The target is the polymerase beta nucleotidyltransferase domain-containing protein from Thermodesulfobacteriales, and the binder is a minibinder of 86 residues.

Target sequence: MVKIERLSQRLSSVLKRVPGVQAAVLFGSVLEAPELARDVDILLVIEGRDIEETLNEIERKLLSAFPEVSLEVFDLVPFLPGPVDPDVLYEALSRGRLLFNRNGAYERALERLSAYFIENEIVLKGRELDYYGLEPQVHPR
Starting binder sequence: MKKKLSEEERRVLRVILRELRKASKKYPNKIAQRLGLMLFLPAQRQFGKGEKEVEKKFEKIKKILKKFYKEGGDVEKVIEEIEKII

Computed backbone of the complex, before any changes:
Amino acid sequence: MVKIERLSQRLSSVLKRVPGVQAAVLFGSVLEAPELARDVDILLVIEGRDIEETLNEIERKLLSAFPEVSLEVFDLVPFLPGPVDPDVLYEALSRGRLLFNRNGAYERALERLSAYFIENEIVLKGRELDYYGLEPQVHPR
Amino acid sequence: MKKKLSEEERRVLRVILRELRKASKKYPNKIAQRLGLMLFLPAQRQFGKGEKEVEKKFEKIKKILKKFYKEGGDVEKVIEEIEKII
Repeated sequence: MVKIERLSQRLSSVLKRVPGVQAAVLFGSVLEAPELARDVDILLVIEGRDIEETLNEIERKLLSAFPEVSLEVFDLVPFLPGPVDPDVLYEALSRGRLLFNRNGAYERALERLSAYFIENEIVLKGRELDYYGLEPQVHPR
Repeated sequence: MKKKLSEEERRVLRVILRELRKASKKYPNKIAQRLGLMLFLPAQRQFGKGEKEVEKKFEKIKKILKKFYKEGGDVEKVIEEIEKII
């Protein structure tokens, strides 16, 4: 059985030591169905460093810290509106578990998401709250 | 029992208010209505659980933003109401 609190602590301790990683969010099936999850999805707010270089260092450190698992277990998603599907970014931010937040990185991610969403999801595509699963207090019965 | 919002919680909420104001100046009000809840609900899931007074404050802010979403209104008044809670 995967203990989310323990996994979160282990991930946080590793990721905090990687230069450039200012915030991280655990998301996806490991939070909702930990017994059935086959991968560990992690959103990474990286600032002030090359993204690819930082992701490579994260991989190396995760493999060292979790020698019992293969590389394919960790699905590393950089916070890059545009190149990364906004549905994925929003799912992570809205349903994920914030592991740590340094120097306002989460707040800056919200600002960048806001700027992207207005133009690309709300205005251009006409998306509504229900597309993102956000109908507040709505129960269809 | 009574607990103030943390500095992090305040910073997150104030970013949301700033984004609401920016949207209202550039786009029709209905865009700001959607944006407000889209940004707030993730923040509530991350920060608005645990301590009872913090949860109550986030619920009050949600009600204000839901009213704004459903009915519209003056964005500056919405921001003022939320600032009183922060």

Every structure and every effect on binding described here is computed by a prediction model, a reasonable guess at best, and none has been measured.

The first variant carries two mutations, V12Y and Q46F. V12, on the binder's first helix, packs against the target's Y106 and E107. Q46, on the second helix, reaches the backbone of the target's G96 and L98 with side-chain hydrogen bonds and also packs on L98 and Y106. Where V12Y and Q46F are made, this binder's predicted affinity slips, and by a large margin. The model gives no trustworthy placement for the new side chains. A likely factor is that phenylalanine cannot form the hydrogen bonds glutamine makes, though the pairing leaves V12Y equally suspect. The starting design remains the template, the best design so far.

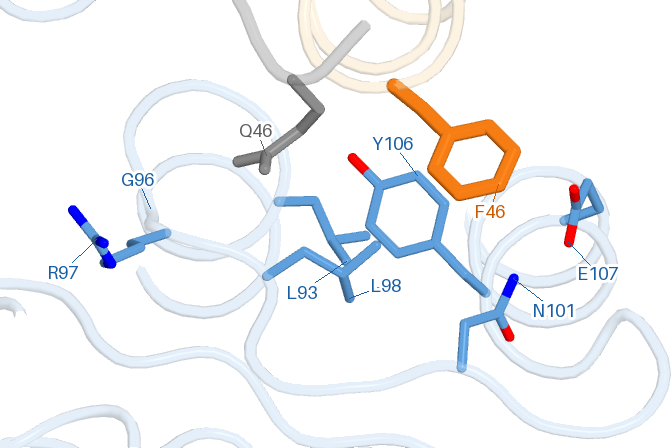
Close-up of Q46F, with the old side chain in gray, the new one in orange and the target's residues, including G96, L98 and Y106, in blue. The close-ups each come from a single predicted structure, whose polar contacts are dashed; the text goes by what most predictions agree on, which may be fewer bonds.

Next come R18I and L37T. R18, on the first helix, forms a salt bridge with the target's E111; L37, on the second, packs on the target's L129. For R18I and L37T against the target, the prediction is unfavorable, by a plain margin. The binder shifts in its pose: I18 finds no steady partner, T37 touches L134 instead of L129, and V12, E19 and I31 each lose a contact. Isoleucine has no charge to offer E111, which probably contributes. The template is unchanged.

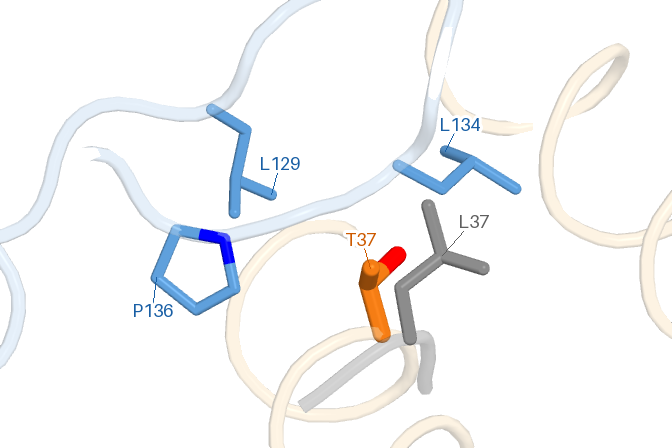
Close-up of L37T, with the target's L129, L134 and P136.

The next variant combines E8R and R34Q. E8, near the start of the first helix, hydrogen-bonds to the target's N101. R34, on the second helix, packs on the target's I122 and E128 and forms a salt bridge with E128. Grafting E8R and R34Q onto the template is predicted to loosen its grip on the target greatly. The new contacts cannot be read with confidence. Glutamine is uncharged, so it cannot keep the salt bridge to E128, one plausible part of the loss. Neither mutation is kept.

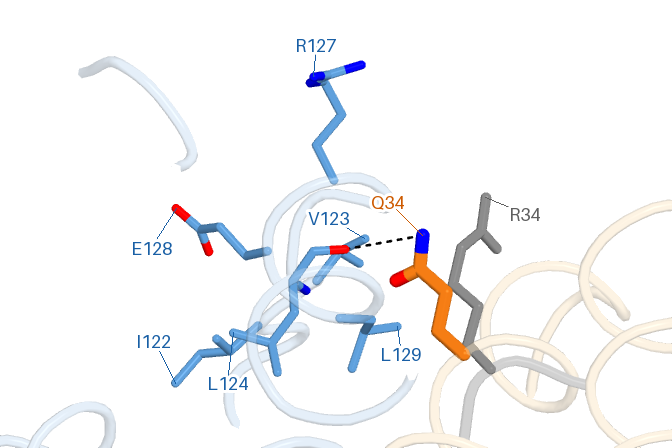
Close-up of R34Q, with the target's L124, R127, E128 and L129.

V12N is now paired with Y69W. V12 is the valine resting on the target's Y106 and E107, while Y69, on the third helix, packs on the target's L129. Entry for the V12N, Y69W variant of this binder. Predicted verdict: a severely impaired binder. No reliable pose shows what the replacements touch. Asparagine is polar where valine is greasy, which may weaken packing on Y106, but the share owed to Y69W is unknown. The template stands.

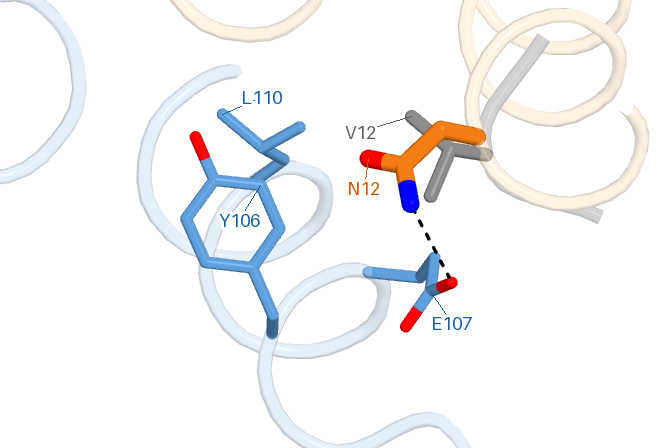
Close-up of V12N, with the target's Y106, E107 and L110.

Two second-helix positions change together in G36A and L41Y. G36 has no steady contact with the target; L41 packs on the target's L134. Where G36A and L41Y are made, this binder's predicted affinity climbs by a plain margin. Y41 still packs on L134, and A36 still touches nothing. Elsewhere A23 gains I118 and I31 gains L124, while V12 loses Y106. Tyrosine offers a larger surface to L134, and alanine suits a helix better than glycine; either could help, and the pair does not separate them. Both mutations enter the template.

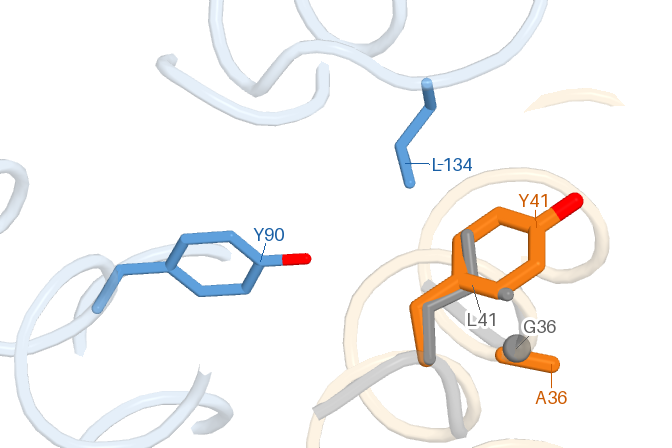
Close-up of L41Y and G36A, with the target's Y90 and L134.

On this template, the next variant makes E19Y and R45Y. E19, on the first helix, hydrogen-bonds to the target's S114 and packs on it, despite lying near the like-charged E111. R45, on the second helix, hydrogen-bonds to the target's S94 and lies near the like-charged R95. E19Y and R45Y against the target are predicted to be strongly unfavorable. The modelled pose is too uncertain to assign new contacts. Two compact polar contacts are exchanged for bulky aromatic rings, a possible cause. The template keeps E19 and R45.

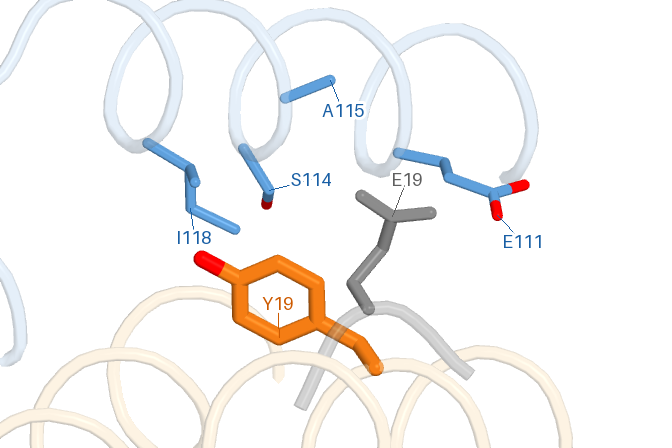
Close-up of E19Y, with the target's E111, S114, A115 and I118.

Y27S and P42Y follow. Y27, in the loop between the first two helices, packs on the target's I118 and L124, and its side chain hydrogen-bonds to the backbone of I118. P42, on the second helix, packs on the target's Y90 and S94. Grafting Y27S and P42Y onto the template is predicted to loosen its grip on the target greatly. Where the new residues settle is unclear. Serine is too small to replace tyrosine's packing, and tyrosine is much bulkier than proline, so both changes are suspect. Neither is carried forward.

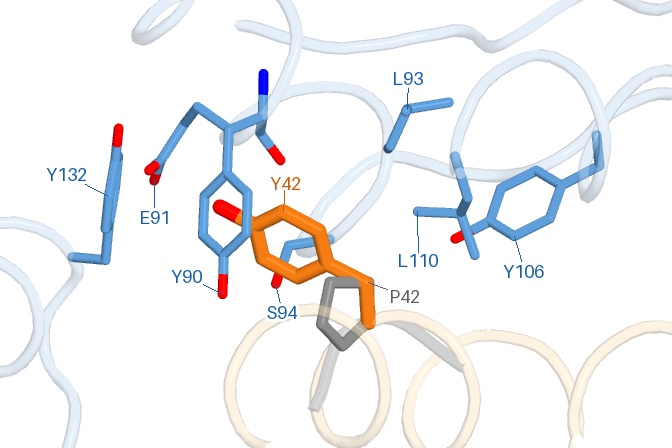
Close-up of P42Y, laid onto the earlier design's pose, with the target's Y90, L93, S94 and Y132.

V15K and Y27F are tried next. V15, on the first helix, packs on the target's E107 and E111; Y27 has the loop contacts just described. Entry for the V15K, Y27F variant of this binder. Predicted verdict: again a severely impaired binder. The model commits to no pose. Lysine's positive charge might have been expected to suit two glutamates, so charge alone does not explain the result, and nothing in the contacts settles which mutation matters more. The template stays as it was.

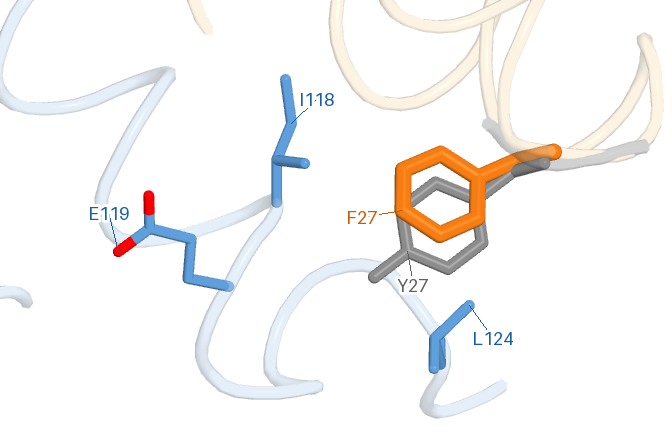
Close-up of Y27F, laid onto the earlier design's pose, with the target's I118, E119 and L124.

A gentler change at the same valine, V15I, is joined by Q46R. V15 still packs on the target's E107 and E111. In the current template Q46 hydrogen-bonds to the backbone of the target's L93 and G96 and packs on Y106. Where V15I and Q46R are made, this binder's predicted affinity slips by a large margin. The new contacts are not resolved. Arginine can hydrogen-bond, but it is longer than glutamine and charged, so it may not fit the same space. Both mutations are dropped.

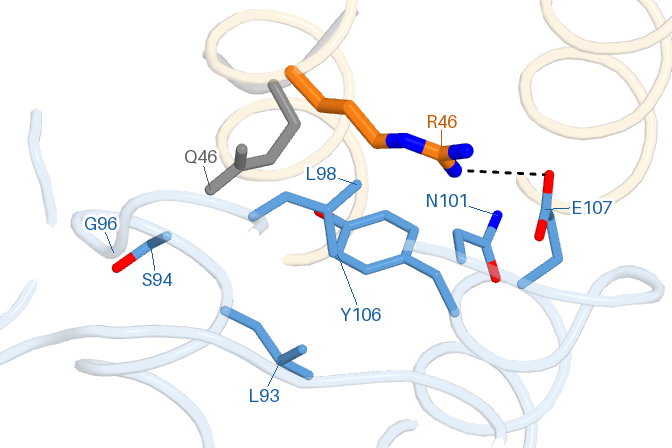
Close-up of Q46R, with the target's L93, G96, L98 and Y106.

Y27L and I31S come next. Y27 packs on the target's I118 and L124 and hydrogen-bonds to the backbone of I118; I31, early in the second helix, packs on L124. For Y27L and I31S against the target, the prediction is favorable, by a plain margin. L27 packs on I118 and E121, and S31 hydrogen-bonds to E121. E19 regains its packing on E111, while R34 loses a hydrogen bond to the backbone of K125. Serine's polarity suits a glutamate neighbor, a likely benefit, though L27 may share the credit. Both join G36A and L41Y in the template.

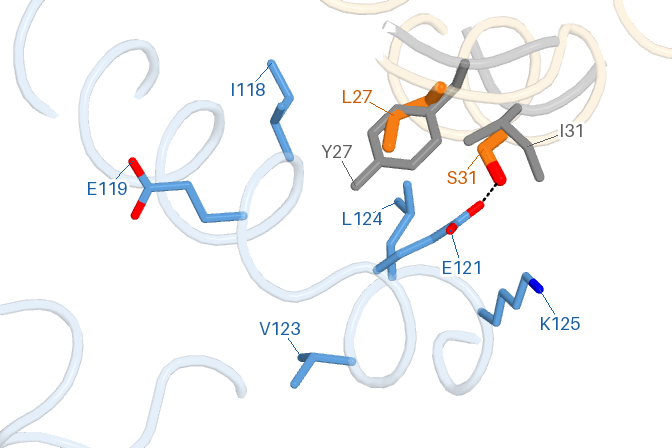
Close-up of Y27L and I31S, with the target's I118, E121 and L124.

E8N is now combined with L35G. E8 hydrogen-bonds to the target's N101 and sits near the like-charged E107. L35, on the second helix, packs on the target's S114, F117, I118 and L124. Grafting E8N and L35G onto the template is predicted to loosen its grip on the target greatly. N8 makes only a faint contact with E107, and G35 has no steady contact at all. Glycine has no side chain to fill leucine's place among those residues, probably a serious loss. The template is retained.

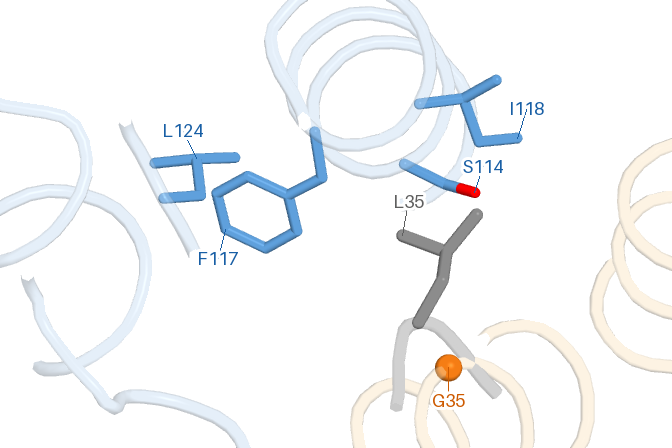
Close-up of L35G, with the target's S114, F117, I118 and L124.

The next variant places isoleucine at two nearby positions, P42I and Q46I. P42 packs on the target's Y90, S94 and L110; Q46 hydrogen-bonds to the backbone of L93 and G96 and packs on Y106. Entry for the P42I, Q46I variant of this binder. Predicted verdict: a severely impaired binder. I42 keeps its neighbors and adds L93, while I46 packs on L98 and Y106. The backbone of M38 also loses its hydrogen bond to Y90. Isoleucine's side chain cannot hydrogen-bond, so I46 gives up both of glutamine's polar links, a likely weakness. Neither mutation is adopted.

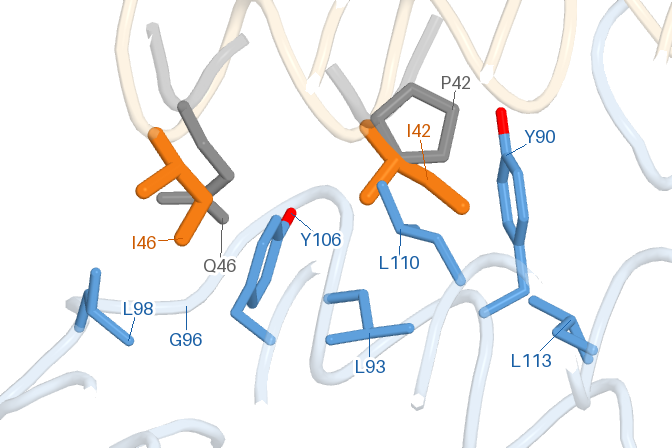
Close-up of P42I and Q46I, with the target's Y90, L93, G96, L98 and Y106.

V12I and F47Y are conservative by comparison. V12 packs on the target's E107, and F47, on the second helix, packs on the target's L98 and Y106. Where V12I and F47Y are made, this binder's predicted affinity is preserved. I12 reaches Y106, E107 and L110. Y47 hydrogen-bonds to N101 and E107 but no longer packs on L98, and E8 loses its hydrogen bond to N101. Gains and losses may simply offset each other. With no clear advantage, the template keeps V12 and F47.

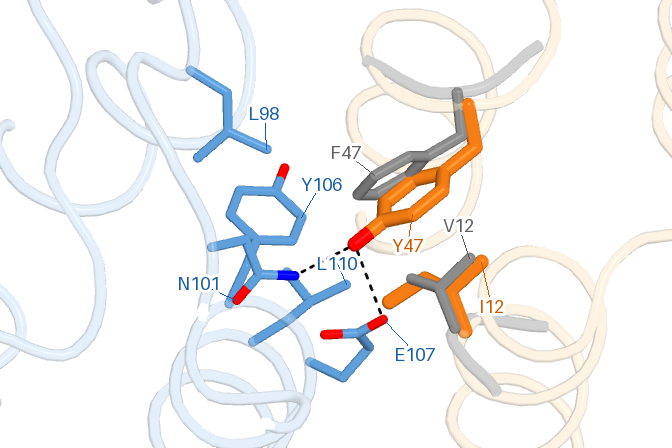
Close-up of F47Y and V12I, with the target's L98, N101, Y106, E107 and L110.

Two alanines are replaced in A23L and A43E. A23, on the first helix, packs on the target's I118; A43, on the second, makes only marginal contact with Y106. A23L and A43E against the target are predicted to be strongly unfavorable. The pose is not dependable enough to describe new contacts. Leucine is larger than alanine and may crowd the space facing I118, but the added charge at position 43 could matter as much. Both alanines stay.

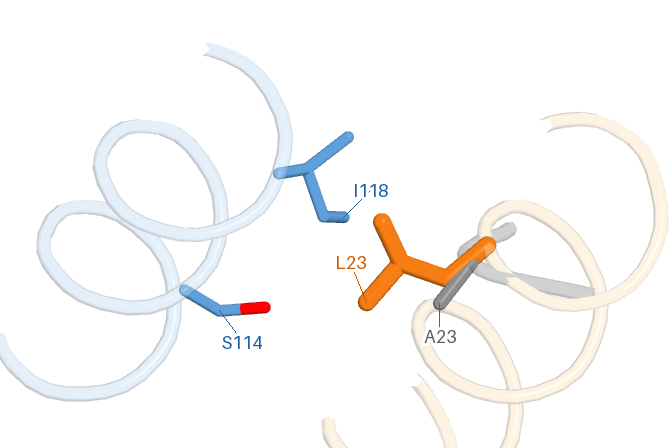
Close-up of A23L, laid onto the earlier design's pose, with the target's S114 and I118.

E19F is paired with Q46I. E19 packs on the target's E111 and S114 and hydrogen-bonds to S114; Q46 holds the backbone of L93 and G96 and packs on Y106. Grafting E19F and Q46I onto the template is predicted to loosen its grip on the target greatly. No clear pose emerges. Both replacements are nonpolar and cannot make the side-chain hydrogen bonds of the originals, a reasonable explanation for at least part of the drop. The template does not change.

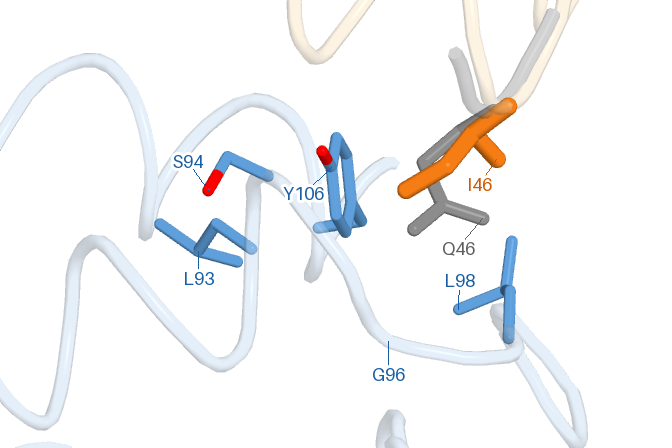
Close-up of Q46I, with the target's L93, G96, L98 and Y106.

E19R now appears with K62R. E19 has the same contacts with the target's E111 and S114, while K62, on the third helix, has no steady contact with the target. Entry for the E19R, K62R variant of this binder. Predicted verdict: a severely impaired binder. R19 still packs on E111 and hydrogen-bonds to S114, and R62 still touches nothing. Yet A23 and K26 lose I118, and S31 loses its packing on E121. Opposite charges at R19 and E111 should attract, so the local contacts do not explain the fall. The template keeps E19 and K62.

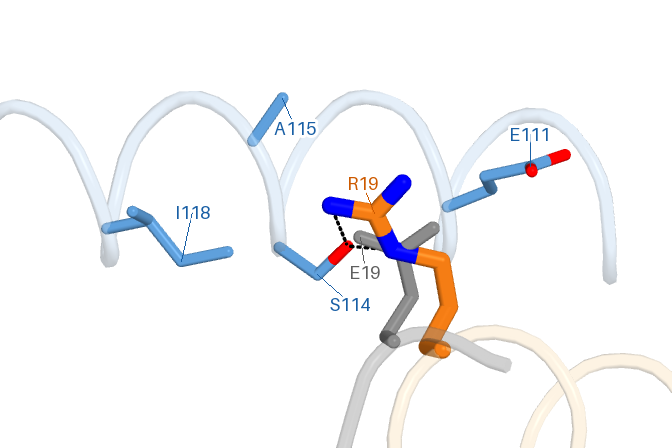
Close-up of E19R, with the target's E111, S114, A115 and I118.

R11N and M38L follow. R11, on the first helix, packs on the target's E107 and forms a salt bridge with it. M38, on the second, packs on the target's Y90, F117, L124 and R127, and its backbone hydrogen-bonds to Y90. Where R11N and M38L are made, this binder's predicted affinity climbs by a plain margin. N11 still packs on E107 without the salt bridge. L38 keeps the backbone hydrogen bond and packs on Y90, R127, L129 and Y132. Leucine's nonpolar side chain suits L129, which may outweigh the lost charge pair. Both mutations enter the template.

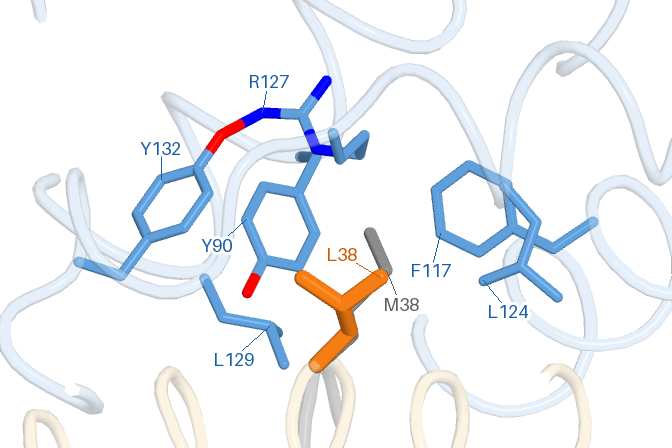
Close-up of M38L, with the target's Y90, R127, L129 and Y132.

The next variant carries E19P and P28G. E19 packs on the target's E111 and S114 and hydrogen-bonds to S114; P28, in the loop, only grazes the target's E121. For E19P and P28G against the target, the prediction is unfavorable, by a plain margin. P19 keeps only S114, and G28 has no steady contact. S31 loses E121, and R34 loses L124. Proline tends to disrupt a helix, a probable factor, although a glycine in the loop may add to the trouble. Neither mutation is accepted.

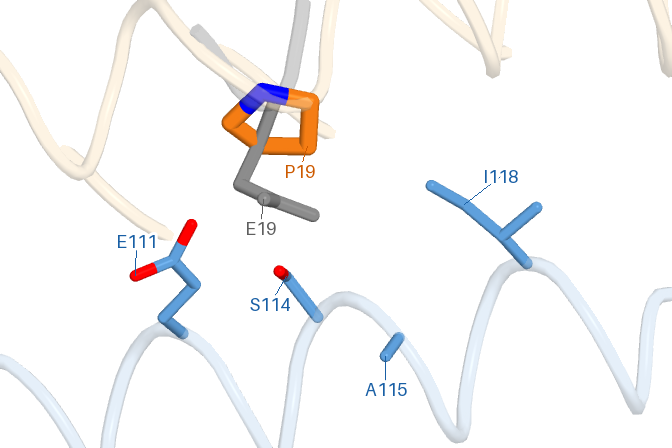
Close-up of E19P, with the target's E111, S114, A115 and I118.

The best design overall is therefore the template carrying R11N, Y27L, I31S, G36A, M38L and L41Y, predicted to be far better than the starting design.

Final binder sequence: MKKKLSEEERNVLRVILRELRKASKKLPNKSAQRLALLLFYPAQRQFGKGEKEVEKKFEKIKKILKKFYKEGGDVEKVIEEIEKII

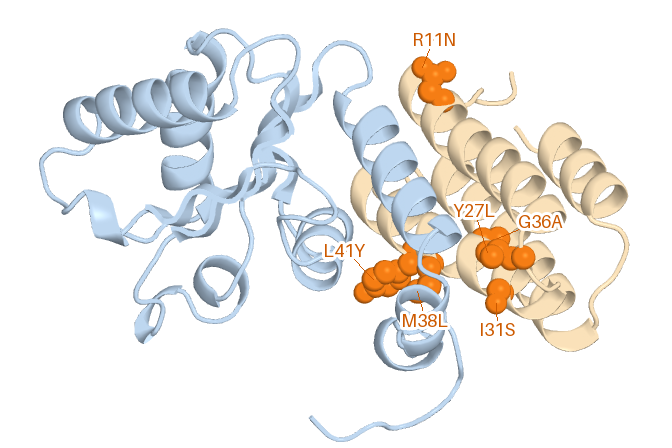
The whole final complex, with the target in pale blue, the binder in pale orange and the side chains that differ from the start shown as orange spheres.

Taken together, the predictions favor a binder whose second helix carries a mostly nonpolar face with a few well-placed polar groups. Leucines at 35, 37 and 38 suit the target's F117, I118, L124 and L129, and tyrosine at 41 suits L134. At 46 the predictions favor glutamine, which holds the backbone of L93 and G96: phenylalanine, arginine and isoleucine all accompany large predicted losses, though always alongside another mutation. Proline at 42 is likewise best left alone, since tyrosine and isoleucine both fare badly in company.

On the first helix, glutamate at 19 is the safest choice beside S114. Tyrosine, phenylalanine, arginine and proline all do worse, and the arginine case is the most telling because its partner mutation touches nothing. Small or medium nonpolar residues fit at 12, 15 and 23; isoleucine is tolerated at 12 but falls at 15 when paired with Q46R. R18 offers E111 a matching charge, but the salt bridge from R11 to E107 proves dispensable in the company of M38L.

Around the loop, leucine at 27 with serine at 31 suits I118 and E121. Serine or phenylalanine at 27 accompanies large losses, but with other mutations present. The predictions therefore advise against bulky rings at 19 or 42, glycine at 35, and any trade of Q46's hydrogen bonds for grease or charge.